# A minibinder for a CinA C-terminal domain-containing protein

The target was a CinA C-terminal domain-containing protein from Gammaproteobacteria.

Target sequence: MTETLSDLALQLSVELEKQSLTMATAESCTGGWVSQVLTAVPGSSGWFEGGIVSYSNAMKHRLLDVSEELLSTYGAVSQPVAEQMARGVARKLGVQASIAISGIAGPGGGTVDKPVGTVHIAWYRRGKTFSEAFLFTGDRQQVREQSVRVALSELIRLLQ

Starting binder sequence: ELILRVSTEPIYEDDSLYYYLHIVIFLRKNGEERIMLNRGGWFEYSSEEELREVIAEAEEEVAASYREVREKLAAQ

Predicted complex (target, then binder):
Amino acid sequence: MTETLSDLALQLSVELEKQSLTMATAESCTGGWVSQVLTAVPGSSGWFEGGIVSYSNAMKHRLLDVSEELLSTYGAVSQPVAEQMARGVARKLGVQASIAISGIAGPGGGTVDKPVGTVHIAWYRRGKTFSEAFLFTGDRQQVREQSVRVALSELIRLLQ
Amino acid sequence: ELILRVSTEPIYEDDSLYYYLHIVIFLRKNGEERIMLNRGGWFEYSSEEELREVIAEAEEEVAASYREVREKLAAQ
């Protein structure tokens, strides 16, 4: 049985509350969907500080302190940018944990090196930054949903 | 047929020291390679004792990543 996004958000809330942690999100291609799932949990104001949707390079730099050099060198959909997004939102919002997502949900925007479905997800947790590169299949909504699911499930595992 | 590549190095960035970990796991079959996992990790440390701890943690992350891929393949 595949867990719902709501089930994952509830599991995450248990881990955050158990450890007295707060979290934040930095989203690009998911457009706020992680935050929507998290805030649907009753009592989420006790552990969810906020989210930043940074859809342009300028907003990634201004809101999240992502390096302009990294953006120009590696592009917005890249491991180092996602890692900086995760650390940046955690620092700006004063939280101990975060999720960052930057990717190409399609149907356009892909390249040979970064085809549609390329998504970088990063997680921050007190002095540690983790990241993973994915190539998700499916249409725009399916790529975004898989990104939300993995972002939640992996943070749960990293907190355990 | 699983191939594990691990890179580790110390990094100094933003006035902090990090132990960097990069894990790539490939499935090689019939001369073709498919990436099963591509994961990065930055572990901040501020002392030699903390460095030893983060190295041990990084080693566990490698083992966990390998188990994760094996479990995914077994579930297919």

All structures and binding outcomes described here were computed, not measured.

## The binder's strands and the link to target Lys128

The first variant, M36L, was predicted to bind about as well as the starting design, which remained the template. Neither methionine nor leucine at this position in binder strand 3 kept steady contact with the target, so the swap probably had little to act on.

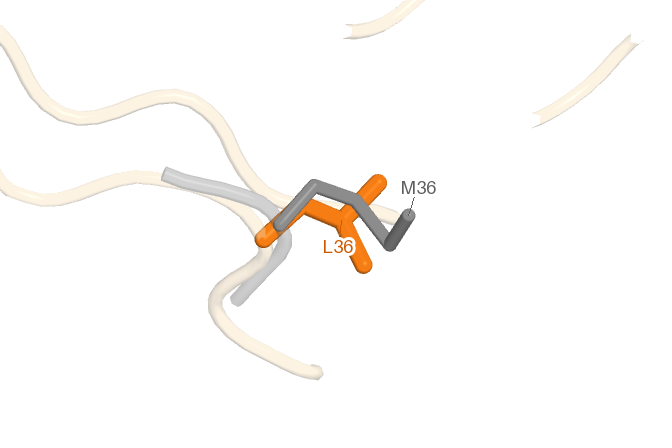
M36L, with the old side chain gray and the new one orange; target residues, blue in close-ups, are too distant to be drawn here. These views use one predicted model apiece and draw its polar contacts as dashes; the discussion ignores those that don't recur across predictions.

E13W, in strand 1, was disfavored by the calculation. Binder Glu13 had only grazed target Gln84 and Arg87, whereas tryptophan rested against both. Binder Asp14 also met target Arg91, and binder Tyr18 gained packing and a hydrogen bond with target Arg87. These added contacts did not explain the loss, a reminder that more contact need not mean a better design.

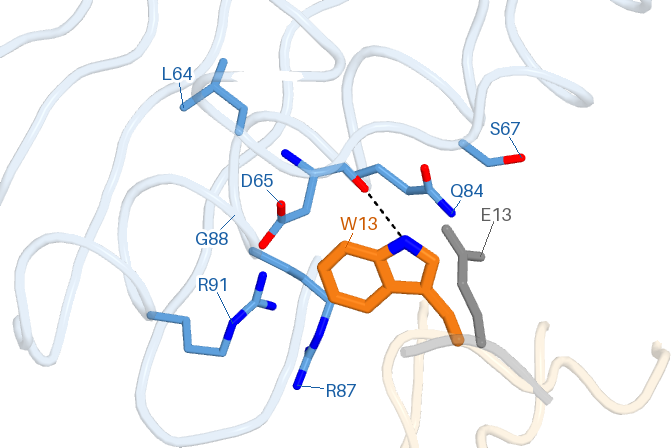
E13W, with the old binder laid onto the new pose, near target residues including Gln84, Arg87 and Arg91.

With E57G, in the binder's helix, the modelled interface deteriorated. Glu57 had lain against target Lys128 and formed a salt bridge with it, and the variant could not be placed on the target with confidence. Glycine removes the charge and tends to destabilize helices, so either effect may have contributed.

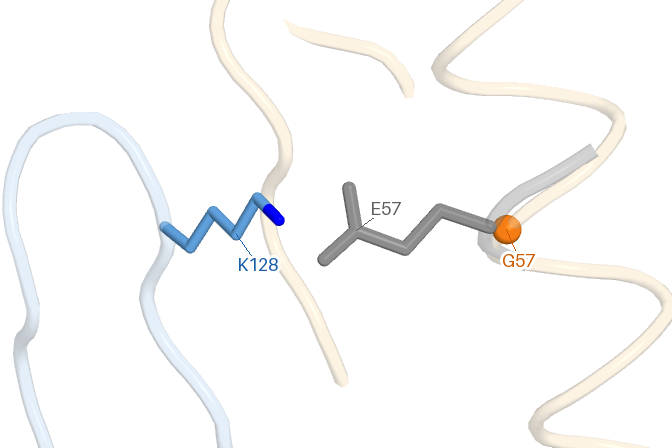
E57G beside target Lys128.

N38G+E57A was predicted to bind far more weakly, and its position on the target was uncertain. Binder Asn38, in strand 3, had touched target Ala133 and shared a backbone hydrogen bond with it. Glycine may have loosened that strand, while alanine at 57, though comfortable in a helix, could not form the bridge to target Lys128. The two effects could not be separated.

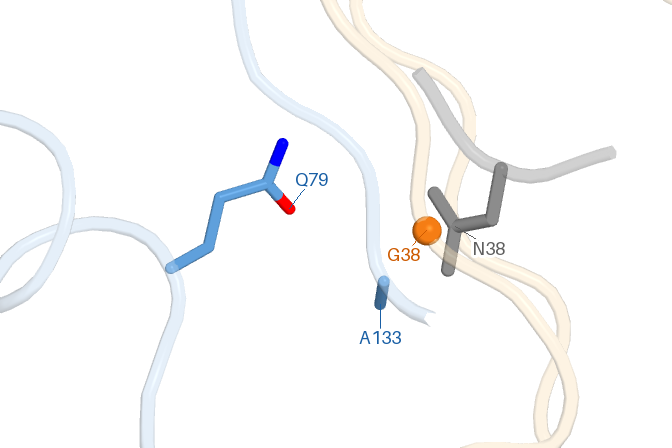
N38G with target Gln79 and Ala133.

The calculation strongly disfavored E13P+R39M, which yielded no reliable bound arrangement. Binder Arg39 had formed a salt bridge with target Glu132, although it also lay near the like charge of target Arg157. Methionine cannot make that bridge, and proline at 13 lacks the backbone NH used in strand pairing. Either change, or both, could have been responsible.

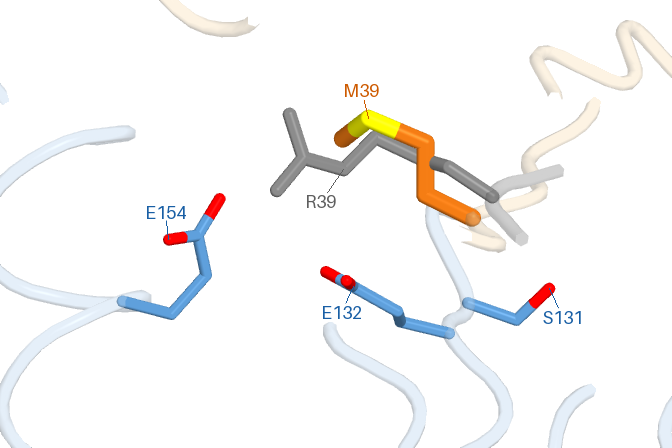
R39M, with the variant laid onto the earlier design's pose, near target Ser131, Glu132 and Glu154.

E13R was predicted to bind more tightly and became the template. Where glutamate had brushed target Gln84 and Arg87, arginine made no persistent contact, so the contacts did not account for the gain. An effect on the binder's own fold or overall charge was possible but unproven.

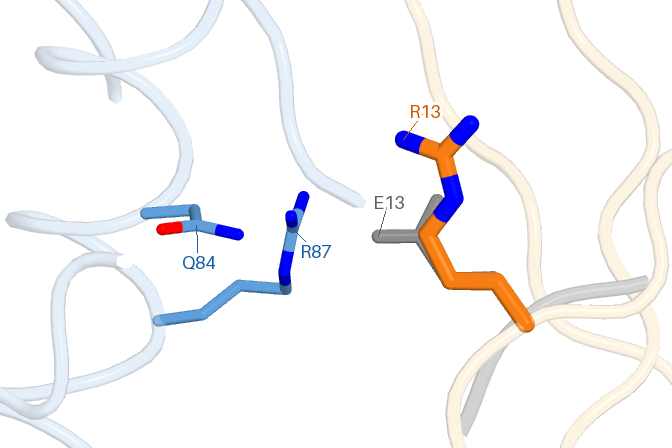
E13R with target Gln84 and Arg87.

## Around target Phe130 and Lys128

F43Y, in strand 3, weakened predicted binding relative to the new template. Both rings lay against target Lys128 and Phe130. Elsewhere, binder Tyr18 gained packing and a hydrogen bond with target Arg87, and binder Glu61 was no longer close to the like charge of target Glu154. None of this looked harmful, though the added hydroxyl may have been poorly accommodated where a nonpolar ring had fitted.

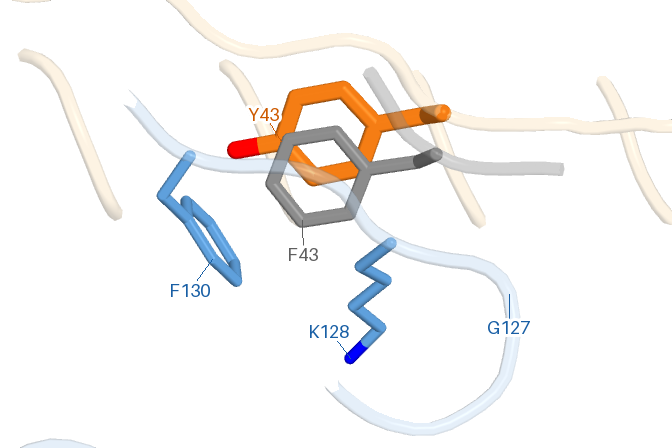
F43Y among target Gly127, Lys128 and Phe130.

With G41A+E61Y the modelled interface improved greatly, and both changes entered the template. Binder Gly41, in strand 3, had scarcely reached target Thr129 and Phe130. Glu61, on the binder's helix, had formed a salt bridge with target Arg157 but sat near the negative charge of target Glu154. Afterwards, Ala41 and Tyr61 both pressed against target Phe130.

Binder Tyr20 also gained a hydrogen bond to target Gln79, binder Arg39 settled against target Glu132, and the backbone of binder Gly40 added a hydrogen bond to target Ser131. Covering Phe130 with a methyl group and an aromatic ring plausibly outweighed the lost salt bridge, but neither change was tested alone.

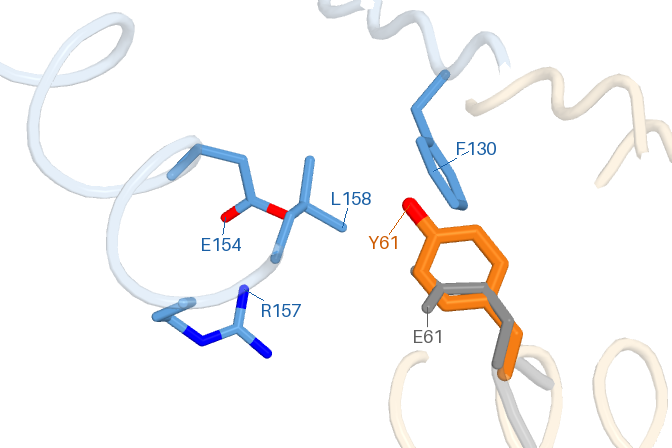
E61Y with target Phe130, Glu154, Arg157 and Leu158.

R13K+E57H was strongly disfavored, leaving no trustworthy model of the complex. Lysine preserved the charge of binder Arg13, which in this template lay near target Arg87. Histidine, however, could not supply the negative charge that binder Glu57 offered target Lys128. That loss was the likelier cause, given the other replacements at 57, although this pair could not prove it.

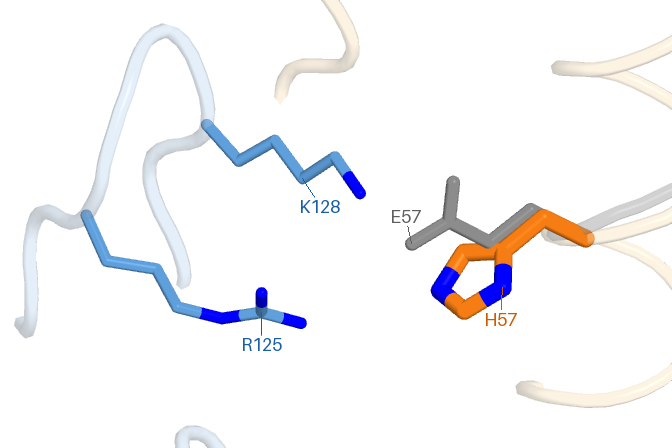
E57H, with the variant laid onto the earlier design's pose, near target Arg125 and Lys128.

## The middle of the paired strand

G40T left predicted binding essentially unchanged and was not kept. Threonine preserved the backbone pairing with target Ser131 but lacked glycine's additional hydrogen bond to that residue. It touched and hydrogen-bonded to target Gln79, while binder Tyr20 lost its own bond to Gln79. The gains and losses may simply have cancelled.

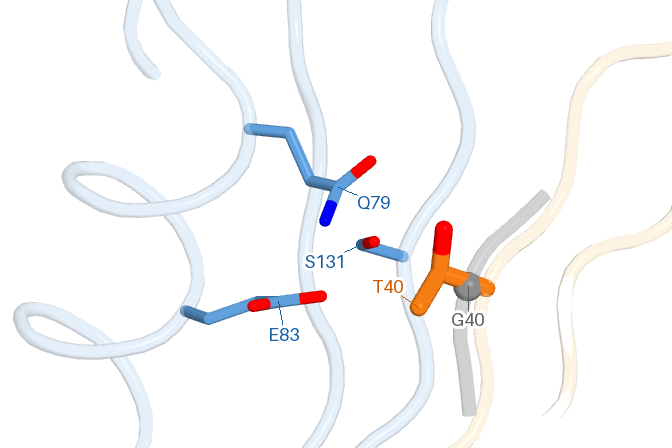
G40T with target Gln79, Glu83 and Ser131.

W42R caused the modelled interface to deteriorate sharply, and the binder's placement became uncertain. Binder Trp42 had rested against target Glu83 and Thr129, hydrogen-bonding to the former and pairing backbones with the latter. Arginine might seem a natural partner for Glu83, but it probably could not replace the broad, rigid indole, and it may have been repelled by nearby target Arg87.

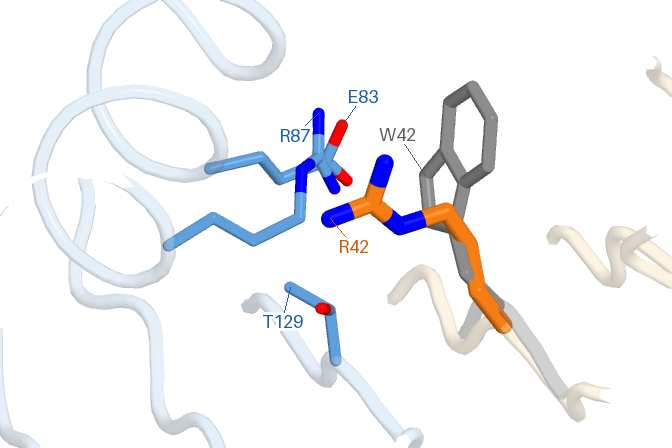
W42R, with the variant laid onto the earlier design's pose, near target Glu83, Arg87 and Thr129.

Much weaker binding was predicted for A41F. Phenylalanine still met target Phe130, and binder Trp42 gained contact with target Arg87. However, Trp42 lost its packing with target Thr129, binder Phe43 parted from Phe130, and binder Tyr20 lost its bond to target Gln79. The large ring apparently displaced its neighbours in a space that suited a methyl group.

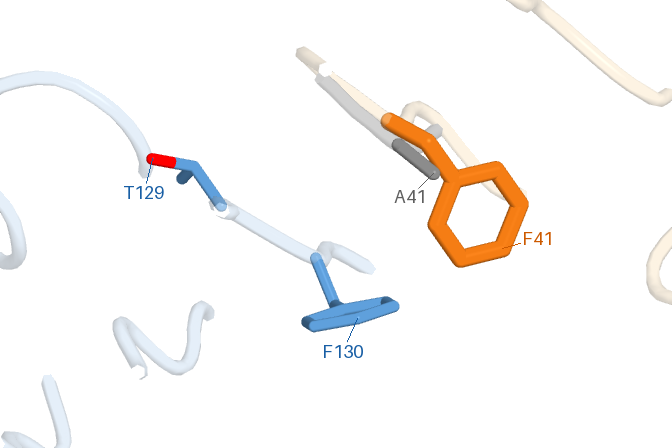
A41F beside target Thr129 and Phe130.

## The flanks, near target Arg157 and Gln79

The calculation was indifferent to E68H, in the helix, so the template kept glutamate. Binder Glu68 had formed a salt bridge with target Arg157, whereas histidine found no lasting partner. This bridge seemed dispensable, as salt bridges often are when water competes for the charges.

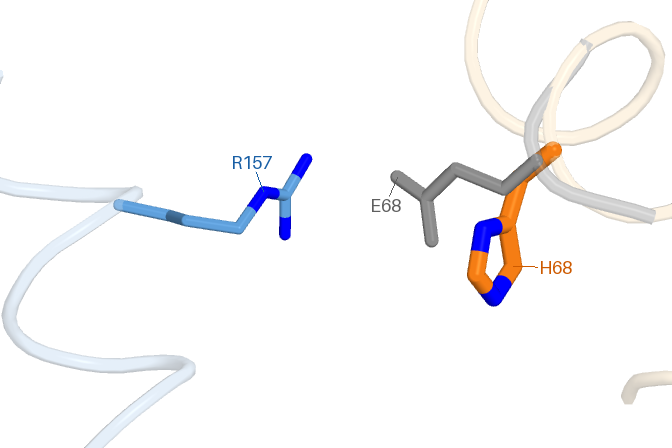
E68H with target Arg157.

Y20W, in strand 2, was predicted to bind more weakly. Binder Tyr20 had hydrogen-bonded to target Gln79, but tryptophan made no consistent contact, and binder Trp42 also lost its packing against target Glu83. The placement of the tyrosine hydroxyl probably mattered more than aromatic size.

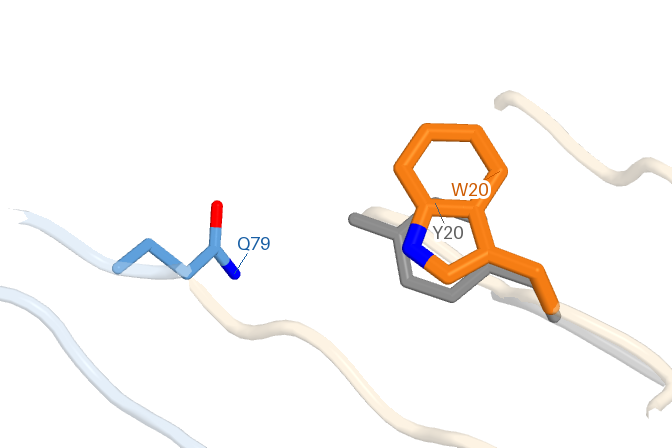
Y20W with target Gln79.

## Along binder strands 2 and 3

The modelled interface deteriorated with F43V. Valine still touched target Lys128 but no longer reached target Phe130. Packing was also lost between binder Trp42 and target Thr129, and between binder Glu57 and target Lys128. Together with F43Y, this suggested that the position suited a side chain both large and nonpolar.

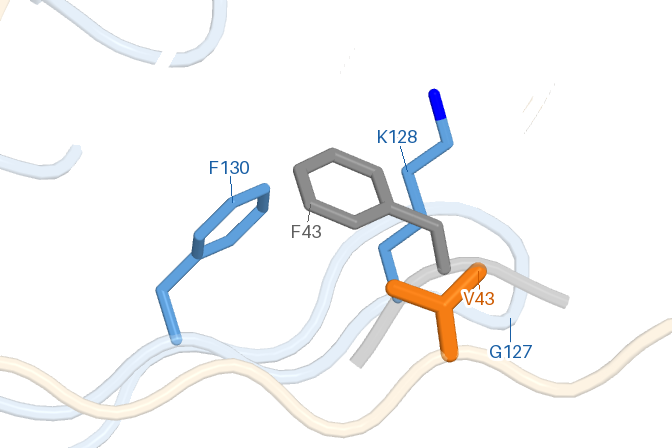
F43V among target Gly127, Lys128 and Phe130.

G40A was favored by the calculation and was carried into the template. Alanine kept the backbone pairing with target Ser131, lost the additional bond to it and gained no new contact, so the contacts alone did not explain the result. Alanine may have steadied the strand by restricting its backbone. Threonine could have done so too, but it had cost binder Tyr20 its bond to target Gln79, which alanine left intact.

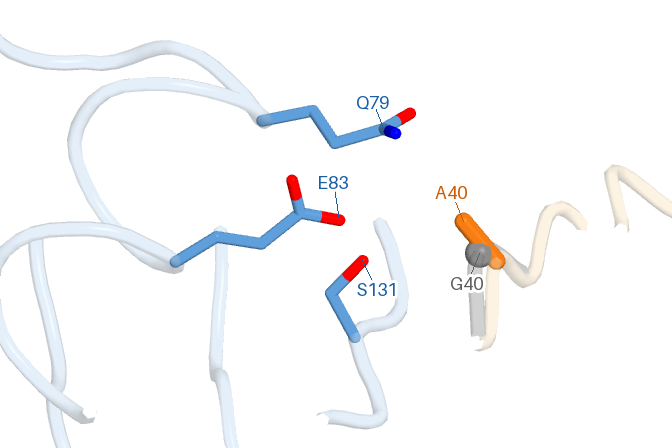
G40A with target Gln79, Glu83 and Ser131.

Y19R, in strand 2, was predicted to bind far more weakly. Neither residue had a stable contact with the target, so the cause was presumably indirect. Tyr19 may have supported the binder's own fold in a way that a flexible, charged arginine could not.

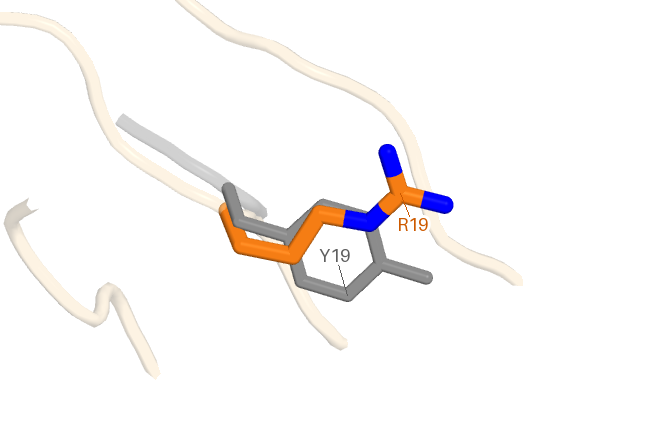
Y19R, with no target residue near enough to be drawn.

E44D, in strand 3, was disfavored. Like glutamate, aspartate lay against target Gly127 and shared a backbone hydrogen bond with it, so the contacts offered no explanation. Aspartate's lower preference for β-strands was one possible cause.

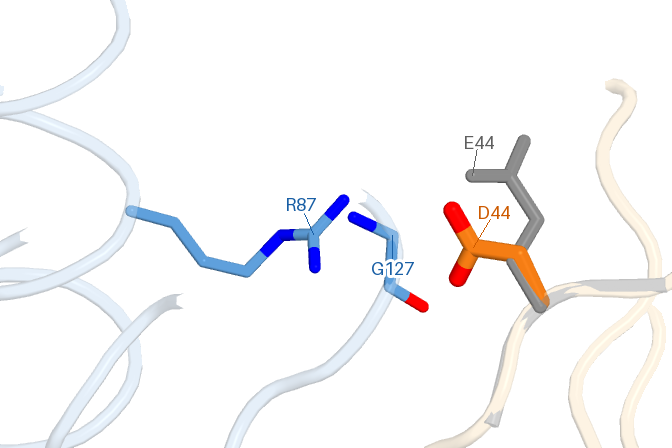
E44D with target Arg87 and Gly127.

## The whole interface

The best design carried E13R+G40A+G41A+E61Y. It was predicted to bind far more tightly than the starting design, and its interface was modelled with confidence.

Final binder sequence: ELILRVSTEPIYRDDSLYYYLHIVIFLRKNGEERIMLNRAAWFEYSSEEELREVIAEAEEYVAASYREVREKLAAQ

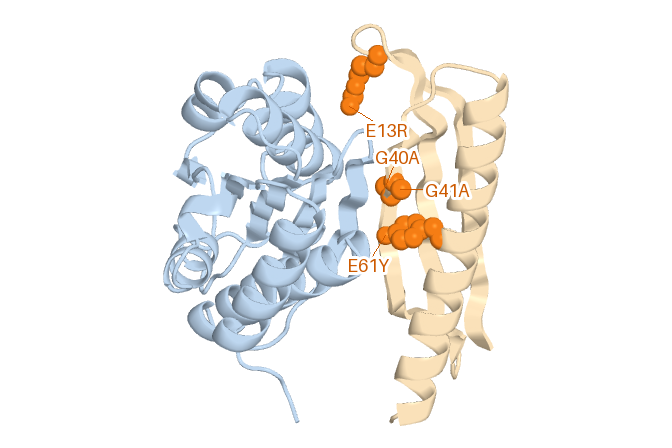
The final complex, with the target pale blue, the binder pale orange and the side chains that differ from the start shown as orange spheres.

For this target, the predictions favored an extended β-sheet, with the backbones of binder residues 38, 40, 42 and 44 paired to target Ala133, Ser131, Thr129 and Gly127, respectively. On that binder strand they favored a small alanine at 40, tryptophan at 42 against target Glu83 and Thr129, and glutamate over aspartate at 44. Target Phe130 was best served by a hydrophobic cluster of binder Ala41, Phe43 and Tyr61.

Around this core, the favored design kept binder Glu57 opposite target Lys128 and binder Tyr20 bonded to target Gln79. It also kept binder Arg39 opposite target Glu132, although that residue was never changed alone. Arginine at binder position 13 and tyrosine at 19 were preferred for reasons the contacts did not reveal.

The predictions argued against bulk at binder position 41, arginine at 19 or 42, tryptophan at 13 or 20, a smaller or more polar side chain at 43, and removal of the negative charge at 57.